# A nanobody against an archaeal PD-(D/E)XK endonuclease-like protein

The surface this nanobody covers is an exposed β-strand flanked by helices and loops, with hydrophobic side chains lying beside charged ones. It belongs to a PD-(D/E)XK endonuclease-like domain-containing protein from a Candidatus Woesearchaeota archaeon. None of these binders has been made or tested, so all structures and binding effects are predictions.

Target sequence: MVGQQSEARLVNRWLAKFHRTDPQWTRVRLGQVANHKEAKMYSVILRWADAVFLHDGKIHIVEGKLRPAPGAFGQLELYAELIKVTPEFSQYKSWHVVQILLTPIVDLNMVEQAKKKGILYEVFNDF

Starting nanobody: QVQLVESGGGLVQAGGSLRLSCAVSGRTSDIFAMGWFRQAPGKEREFVATIRWSDGRTLYADSVKGRFTISRDTAKNMVFLQMNSLKIEDTALYYCAVSVVRVSGPYNRESLFHYWGQGTQVTVSS

In silico complex, binder last:
């Protein structure tokens, strides 16, 4: 609970400071949904990105982590695929996707892994 | 993987000037910022001045604003600190530092820097 509130604050503060004028969404459901009844039944399999924003002709997917772990890369990689089949973003399905791991912590091993995967490792700690 | 060599330190009278230089070699494609920190005897190492590598944006500690100027040469991977109107309290071991991480916000904290030189002594006498 406290960690989730702090991660939401991290992402929201970052967006407000550096992307205020960019079109943006937070707590973004990603993926296909067949119908309302199936969506309710399969709610446990729905995926939620912390934020999505548009900048410089690219769509950016953000995951905020107070302590980055290898699982964050898997989330971002999945979200980059799911956004292409998300009806709410269909007009952007051909846009280049930028994946951002946002964290207050410098972890050089994770920085190297993000670089190898083409994921931006972004440090922000004023939140 | 990144090596830093500082130069330009020395003894100078109060009111005088010195210019510090730092050259970076090795894996320089990962530089996001460079800067200078200093440590006086018995004190913690403190931020002096930093420069963001992509756009040259500078940041200064309040104690040195208006007296010190940081600059960079991206082609040679060098950073410089022009120190004017030096005071006795500027006496310290001055460290060059490199950040290899992208930071949203100011590069004003030691924890954001990952490679450090051995330091060059600046001594200001009355």
């Amino acid at each position: 609970m406290v960690g989730q509130q702090s991660e939401a604050r991290l992402v929201n503060r970052w967006l407000a400071k550096f992307h205020r004028t960019d079109p943006q969404w937070t707590r973004v459901r990603l993926g296909q949904v067949a119908n309302h009844k199936e969506a309710k039944m399969y709610s446990v399999i729905l995926r939620w990105a912390d934020a999505v924003f548009l900048h410089d002709g690219k769509i950016h997917i953000v995951e905020g982590k107070l302590r980055p772990a290898p699982g964050a890369f898997g989330q971002l990689e999945l979200y980059a695929e799911l956004i292409k089949v998300t009806p709410e973003f269909s007009q952007y399905k051909s846009w280049h996707v930028v994946q951002i791991l946002l964290t207050p912590i410098v972890d050089l091993n994770m920085v190297e892994q993000a670089k190898k995967k083409g994921i931006l490792y972004e440090v922000f700690n004023d939140f | 993987q990144v090596q830093l060599v500082e130069s330009g330190g020395g003894l100078v009278q109060a009111g005088g000037s010195l210019r510090l230089s730092c050259a970076v070699s090795g894996r320089t494609s990962d530089i996001f910022a460079m800067g200078w920190f200093r440590q006086a005897p018995g004190k913690e190492r403190e931020f002096v001045a930093t420069i963001r590598w992509s756009d040259g944006r500078t940041l200064y500690a309040d104690s040195v604003k208006g007296r010190f100027t940081i600059s960079r040469d991206t082609a040679k991977n060098m950073v410089f600190l022009q120190m004017n109107s030096l005071k006795i309290e500027d006496t310290a071991l001055y460290y060059c530092a490199v950040s290899v991480v992208r930071v949203s916000g100011p590069y004003n904290r030691e924890s954001l820097f990952h490679y450090w030189g051995q330091g060059t002594q600046v001594t200001v006498s009355s």

Numbering is sequential along each chain, with no antibody scheme. The binder's CDR3 loop runs along the target's strand, Leu120 to Phe124, reaching Trp14 and Phe18 on one side and Val106 and Leu108 on the other. CDR1 meets the target helix carrying Glu112 and Lys115. Each round mutates the parent sequence, the best design so far, and is compared with it.

## CDR3 along the strand and beside the helix

Round 1 tries S104L/L112F. The binder's Ser104 hydrogen-bonds to the target's Trp14 and Glu122, sits against Phe18 and Phe124, and pairs backbones with Val123. Binder Leu112 only grazes the target's Val106 and Val123. Predicted binding is sharply reduced, and no reliable bound structure emerges. Leucine lacks serine's hydroxyl and probably crowds its niche, though the phenylalanine may share the blame.

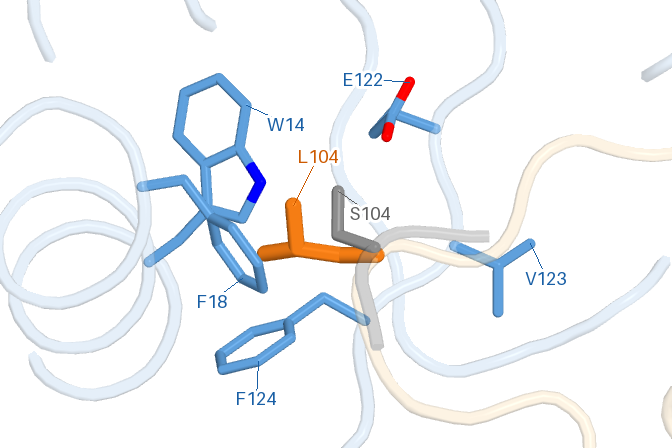
S104L, overlaid on the parent's pose near target Trp14, Phe18 and Glu122, with the old side chain gray, the new one orange and target residues blue. Throughout, dashed lines are the polar contacts of just the one model drawn; the discussion ignores those that don't recur across predictions.

Round 2 makes V100I, at a binder valine that brushes the target's Leu108 and Val111. Predicted binding is essentially unchanged. The isoleucine does rest against Leu108, but one extra methylene apparently adds too little to matter, and the parent sequence stays.

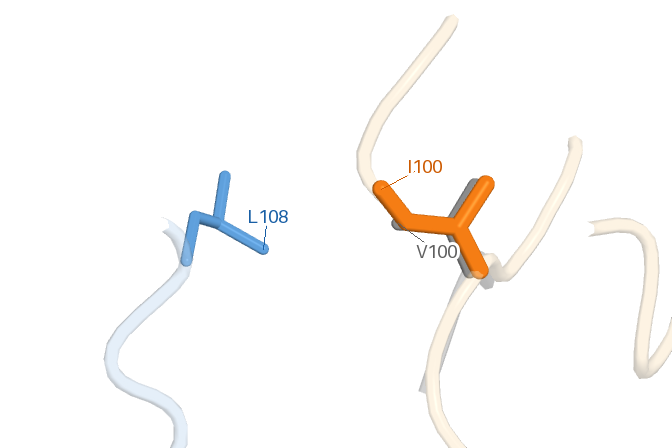
V100I beside target Leu108.

In round 3, R102W/R109L replaces two binder arginines. Arg102 lies against the target's Glu122, forms a salt bridge with it and pairs backbones with Val123, while Arg109 hydrogen-bonds to the target's Asn125. The variant is expected to be a much weaker binder, and its placement becomes uncertain. Losing the charge partner for Glu122 is a plausible cause, but this pair cannot separate the two mutations.

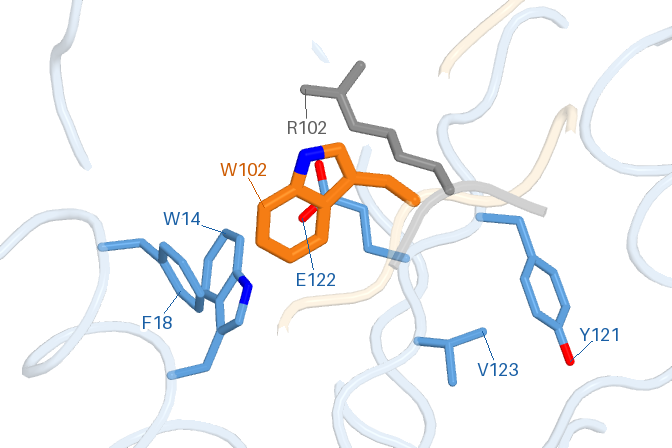
R102W near target Tyr121, Glu122 and Val123.

Round 4, R27Q/R102E, again changes the binder's Arg102, the partner of target Glu122. It also changes binder Arg27, which forms a salt bridge with the target's Glu112 while lying near the like-charged Lys115. The pair is predicted to impair binding severely, leaving no dependable model of the complex. Both salt bridges become impossible, and a glutamate at 102 would probably repel Glu122.

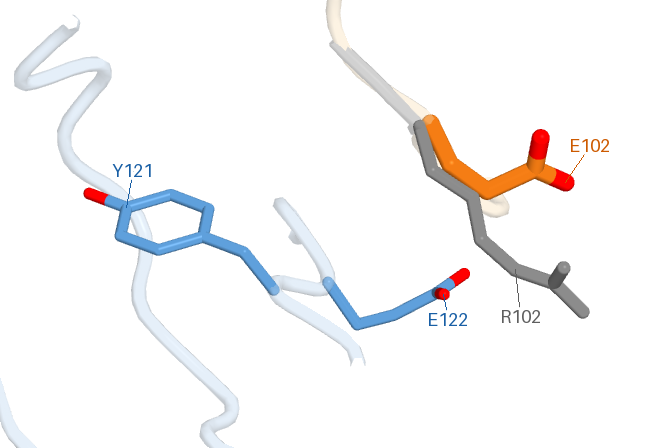
R102E, overlaid on the parent's pose near target Tyr121 and Glu122.

Round 5 introduces N108R/H114V. The binder's Asn108 has no lasting contact with the target, whereas its His114 rests on the target's Val106 and Leu108. Predicted binding is improved, and this design becomes the parent sequence. Val114 keeps both hydrophobic neighbors, Arg108 still makes no consistent contact, and binder Arg109 gains a hydrogen bond to the backbone of target Asn125. Valine may suit the greasy patch better than polar histidine, although neither mutation is tried alone.

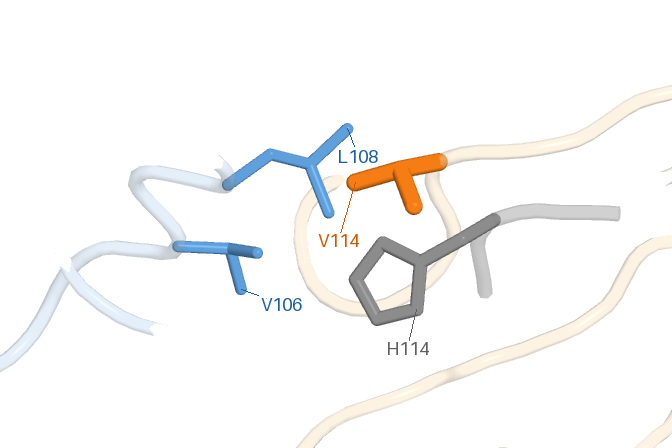
H114V beside target Val106 and Leu108.

## The CDR3 tip and the aromatic patch

Round 6 is the single mutation S104N, at the binder serine that bonds to the target's Trp14 and Glu122 beside Phe18 and Phe124. It is predicted to impair binding greatly, with no trustworthy bound arrangement. Asparagine can also form hydrogen bonds, so polarity alone is not enough. The site probably needs serine's small size and the exact reach of its hydroxyl.

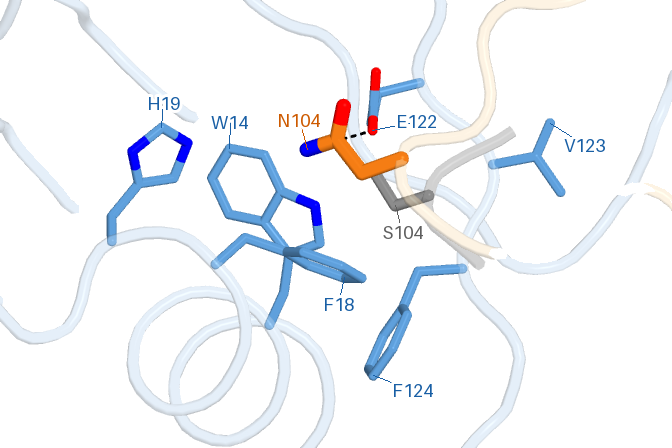
S104N among target Trp14, Phe18, Glu122 and Phe124.

Round 7 enlarges two binder residues with V103Y/Y115W. Val103 lies against the target's Val123, and Tyr115 just reaches the target's Leu108. This design is expected to be a weaker binder. Tyr103 meets the target's Phe124 and hydrogen-bonds to Asp126, and Trp115 settles on Leu108. However, position 103 no longer covers Val123, and binder Val101 loses the contact it has with target Val111 in the parent. The larger rings may shift the loop, costing more than their new contacts repay.

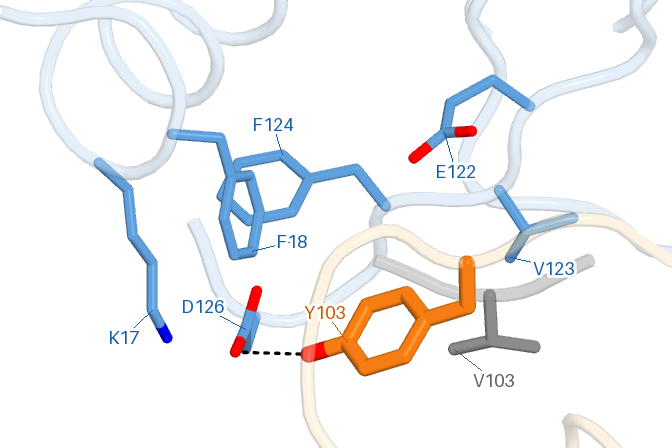
V103Y near target Val123, Phe124 and Asp126.

Round 8 combines S104T/S111L, changing the binder serine that bonds to the target's Trp14 and Glu122 and another that only skims the target's Val106 and Asn125. Predicted binding is drastically reduced, and the complex cannot be modelled with confidence. Threonine keeps a hydroxyl, but its added methyl, the bulkier leucine or both may fit poorly.

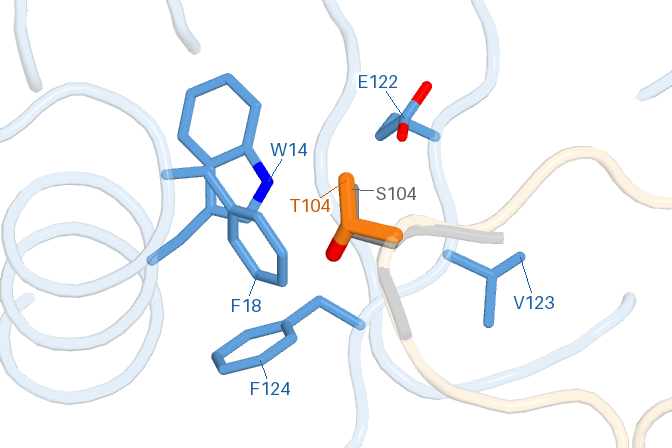
S104T, overlaid on the parent's pose near target Trp14, Phe18 and Glu122.

Round 9 tries D30P/S104T. Besides the same serine, it replaces the binder's Asp30, which forms a salt bridge with the target's Lys115 and sits near the like-charged Glu112. The combination is predicted to impair binding. Thr104 still bonds to the target's Glu122 and touches Phe18, but lacks the Trp14 bond, the Phe124 contact and the backbone pairing with Val123. Pro30 rests on Lys115 without a compensating charge, and binder Arg27 loses its salt bridge too. Either mutation could be costly. Since threonine allows a defined complex here, S111L may have contributed to the larger loss in round 8.

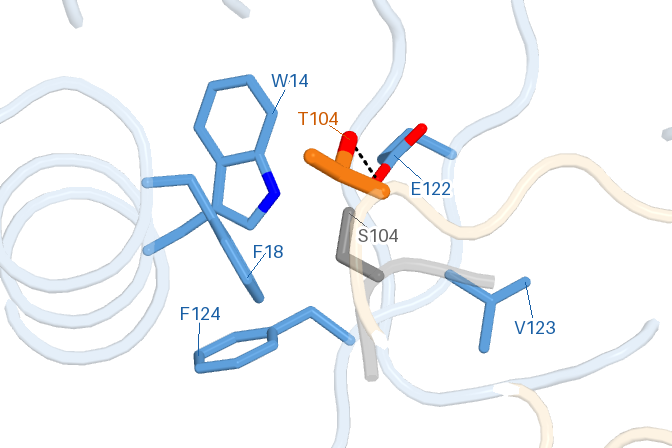
S104T among target Trp14, Phe18, Glu122, Val123 and Phe124.

## The loop after the strand

Round 10 makes R109Y. In the parent sequence, binder Arg109 lies against the target's Asn125 and hydrogen-bonds to its backbone. Predicted binding stays about the same. Tyrosine keeps the contact without the hydrogen bond, suggesting that this bond is worth little.

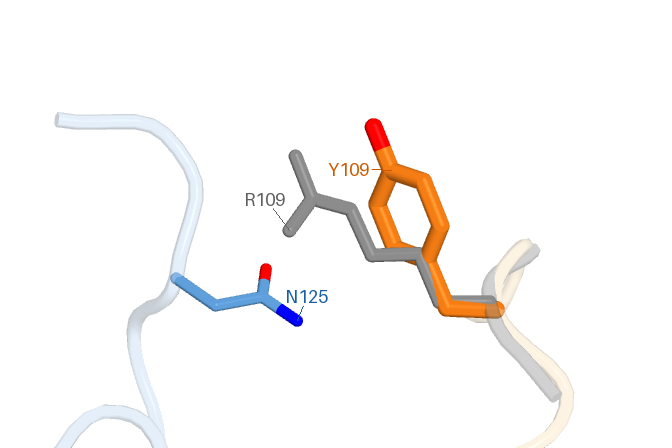
R109Y beside target Asn125.

Round 11 changes the same arginine, the neighbor of target Asn125, with R109L. The variant is expected to bind about as well as the parent, which is retained. Leucine hardly reaches Asn125, so position 109 seems to contribute little in this background. That points to R102W as the likelier source of the loss in round 3.

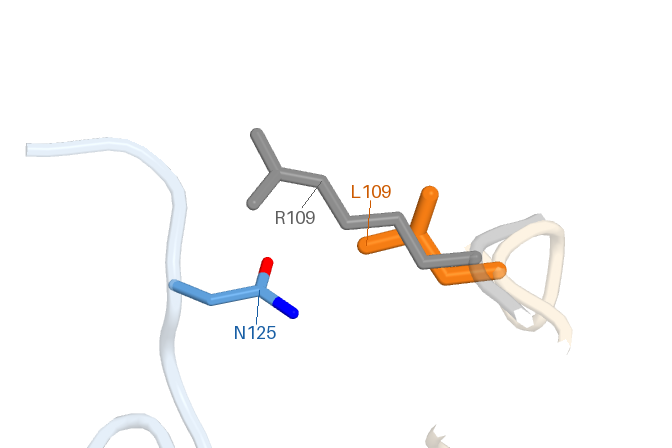
R109L beside target Asn125.

Round 12, V103Q/R109N, replaces the binder valine on target Val123 and the arginine on target Asn125. Predicted binding is reduced. Both new side chains make only glancing contact. Binder Ser104 loses its bonds to the target's Trp14 and Val123, and binder Val101 parts from target Val111. Given the tolerance at 109, glutamine is the main suspect: a compact β-branched residue at 103 may hold the loop against the strand.

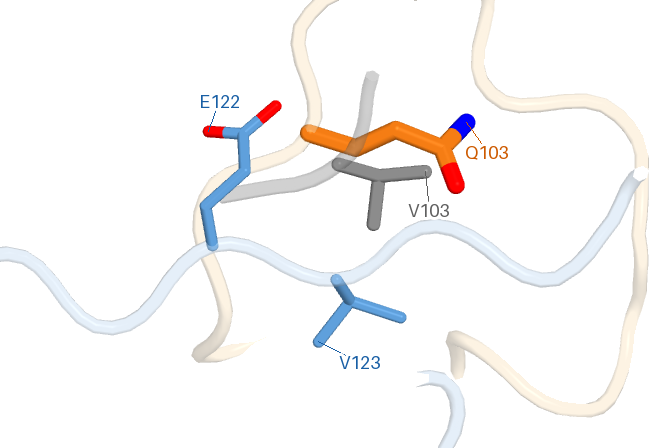
V103Q near target Glu122 and Val123.

## CDR1 and the two flanks of the site

Round 13 pairs R27S/G105F. The binder's Arg27 forms a salt bridge with the target's Glu112, close to Lys115, and its Gly105 lightly touches the target's Phe18. The result is expected to be a far weaker binder, with no convincing docked structure. Glycine may permit a turn or a close approach that phenylalanine cannot, though the lost salt bridge could also matter.

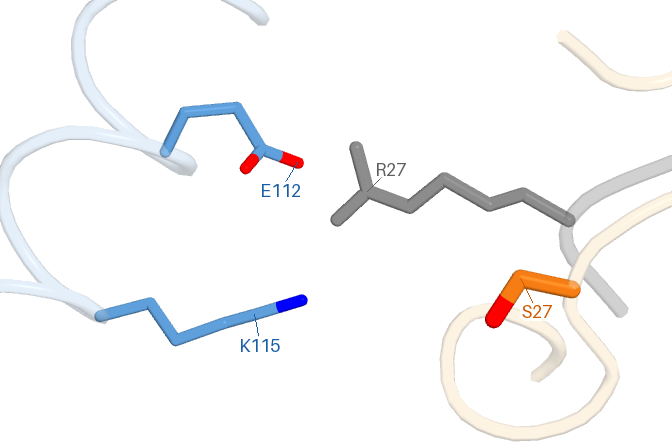
R27S, overlaid on the parent's pose near target Glu112 and Lys115.

Round 14 makes L112N alone, at a binder leucine that sits loosely by the target's Val106, Val123 and Asn125. It is predicted to improve binding and joins the parent sequence. Asn112 hydrogen-bonds to the target's Asn125. Binder Arg109 exchanges its bond to the Asn125 backbone for a salt bridge with target Asp126, while binder Ser104 gives up a backbone-mediated bond to target Glu122. A well-placed polar group seems more useful here than a hydrophobic one with little to touch.

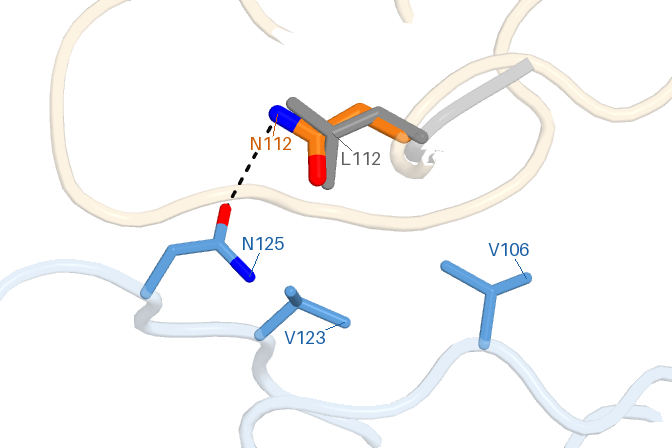
L112N near target Val106, Val123 and Asn125.

Round 15 tries R109Y/N112S. Binder Arg109 now touches the target's Asn125 and pairs with Asp126, and binder Asn112 bonds to Asn125. Predicted binding is reduced. Ser112 keeps a hydrogen bond to Asn125 and Tyr109 lies against it, but the salt bridge is gone. R109Y made no difference in round 10, before that bridge existed, so its cost may depend on the background. The shorter serine could also contribute.

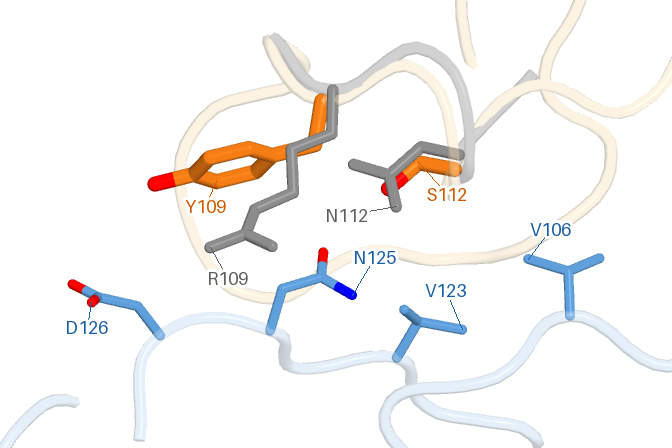
R109Y/N112S near target Asn125 and Asp126.

Round 16 introduces R27M/S29L. Binder Arg27 lies between attraction to the target's Glu112 and repulsion from its Lys115, while binder Ser29 scarcely touches Lys115. This variant is expected to be a stronger binder, and both mutations are kept. Met27 makes no persistent contact, but Leu29 nestles against the target's Val111, Glu112 and Lys115. Binder Thr28 gains a backbone hydrogen bond to Lys115, and binder Tyr115 takes over target Leu108 from Val114. Covering the helix, including the hydrocarbon stems of its charged residues, probably outweighs the lost salt bridge, though the two mutations are not separated.

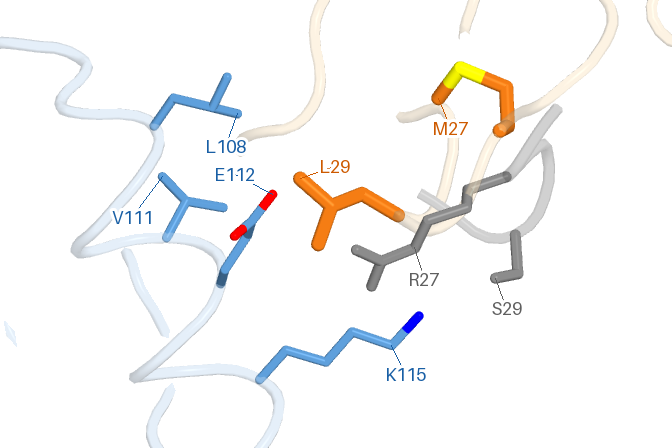
R27M/S29L near target Val111, Glu112 and Lys115, with the old binder overlaid on the new pose.

## What this target wants from a binder

The best design comes from round 16 and carries R27M/S29L/N108R/L112N/H114V. Its interface is confidently modelled, and its predicted binding is much improved over the start.

Final nanobody: QVQLVESGGGLVQAGGSLRLSCAVSGMTLDIFAMGWFRQAPGKEREFVATIRWSDGRTLYADSVKGRFTISRDTAKNMVFLQMNSLKIEDTALYYCAVSVVRVSGPYRRESNFVYWGQGTQVTVSS

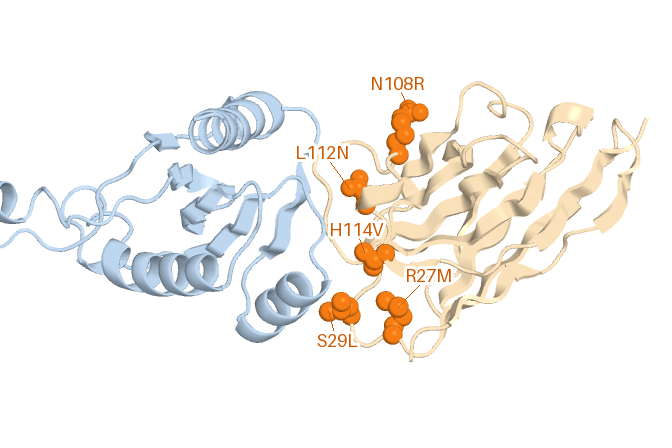
The whole final complex, with the target pale blue, the binder pale orange and side chains that differ from the start as orange spheres.

The predictions favor keeping the binder's core from 101 to 104. Val101 fills the hydrophobic patch around the target's Val106, Val111, Tyr121 and Val123. Arg102 supplies a positive charge for target Glu122, Val103 sits compactly on target Val123, and the small Ser104 bonds to the target's Trp14 and Glu122. The backbones of 102 and 104 pair with the target strand.

Around that core, the predictions favor a hydrophobic residue at binder position 29 against the helix, with Asp30 facing target Lys115. They also favor Asn112 and Arg109 facing the target's Asn125 and Asp126, and nonpolar cover for its Val106 and Leu108 from binder Val114 and Tyr115.

Avoid anything larger than serine at binder position 104, where the evidence is most direct. Paired mutations also argue against removing the positive charge at 102, using long or aromatic residues at 103, and adding bulk at 105 or 111. An extra contact is worth pursuing only if the pairing with the strand survives it.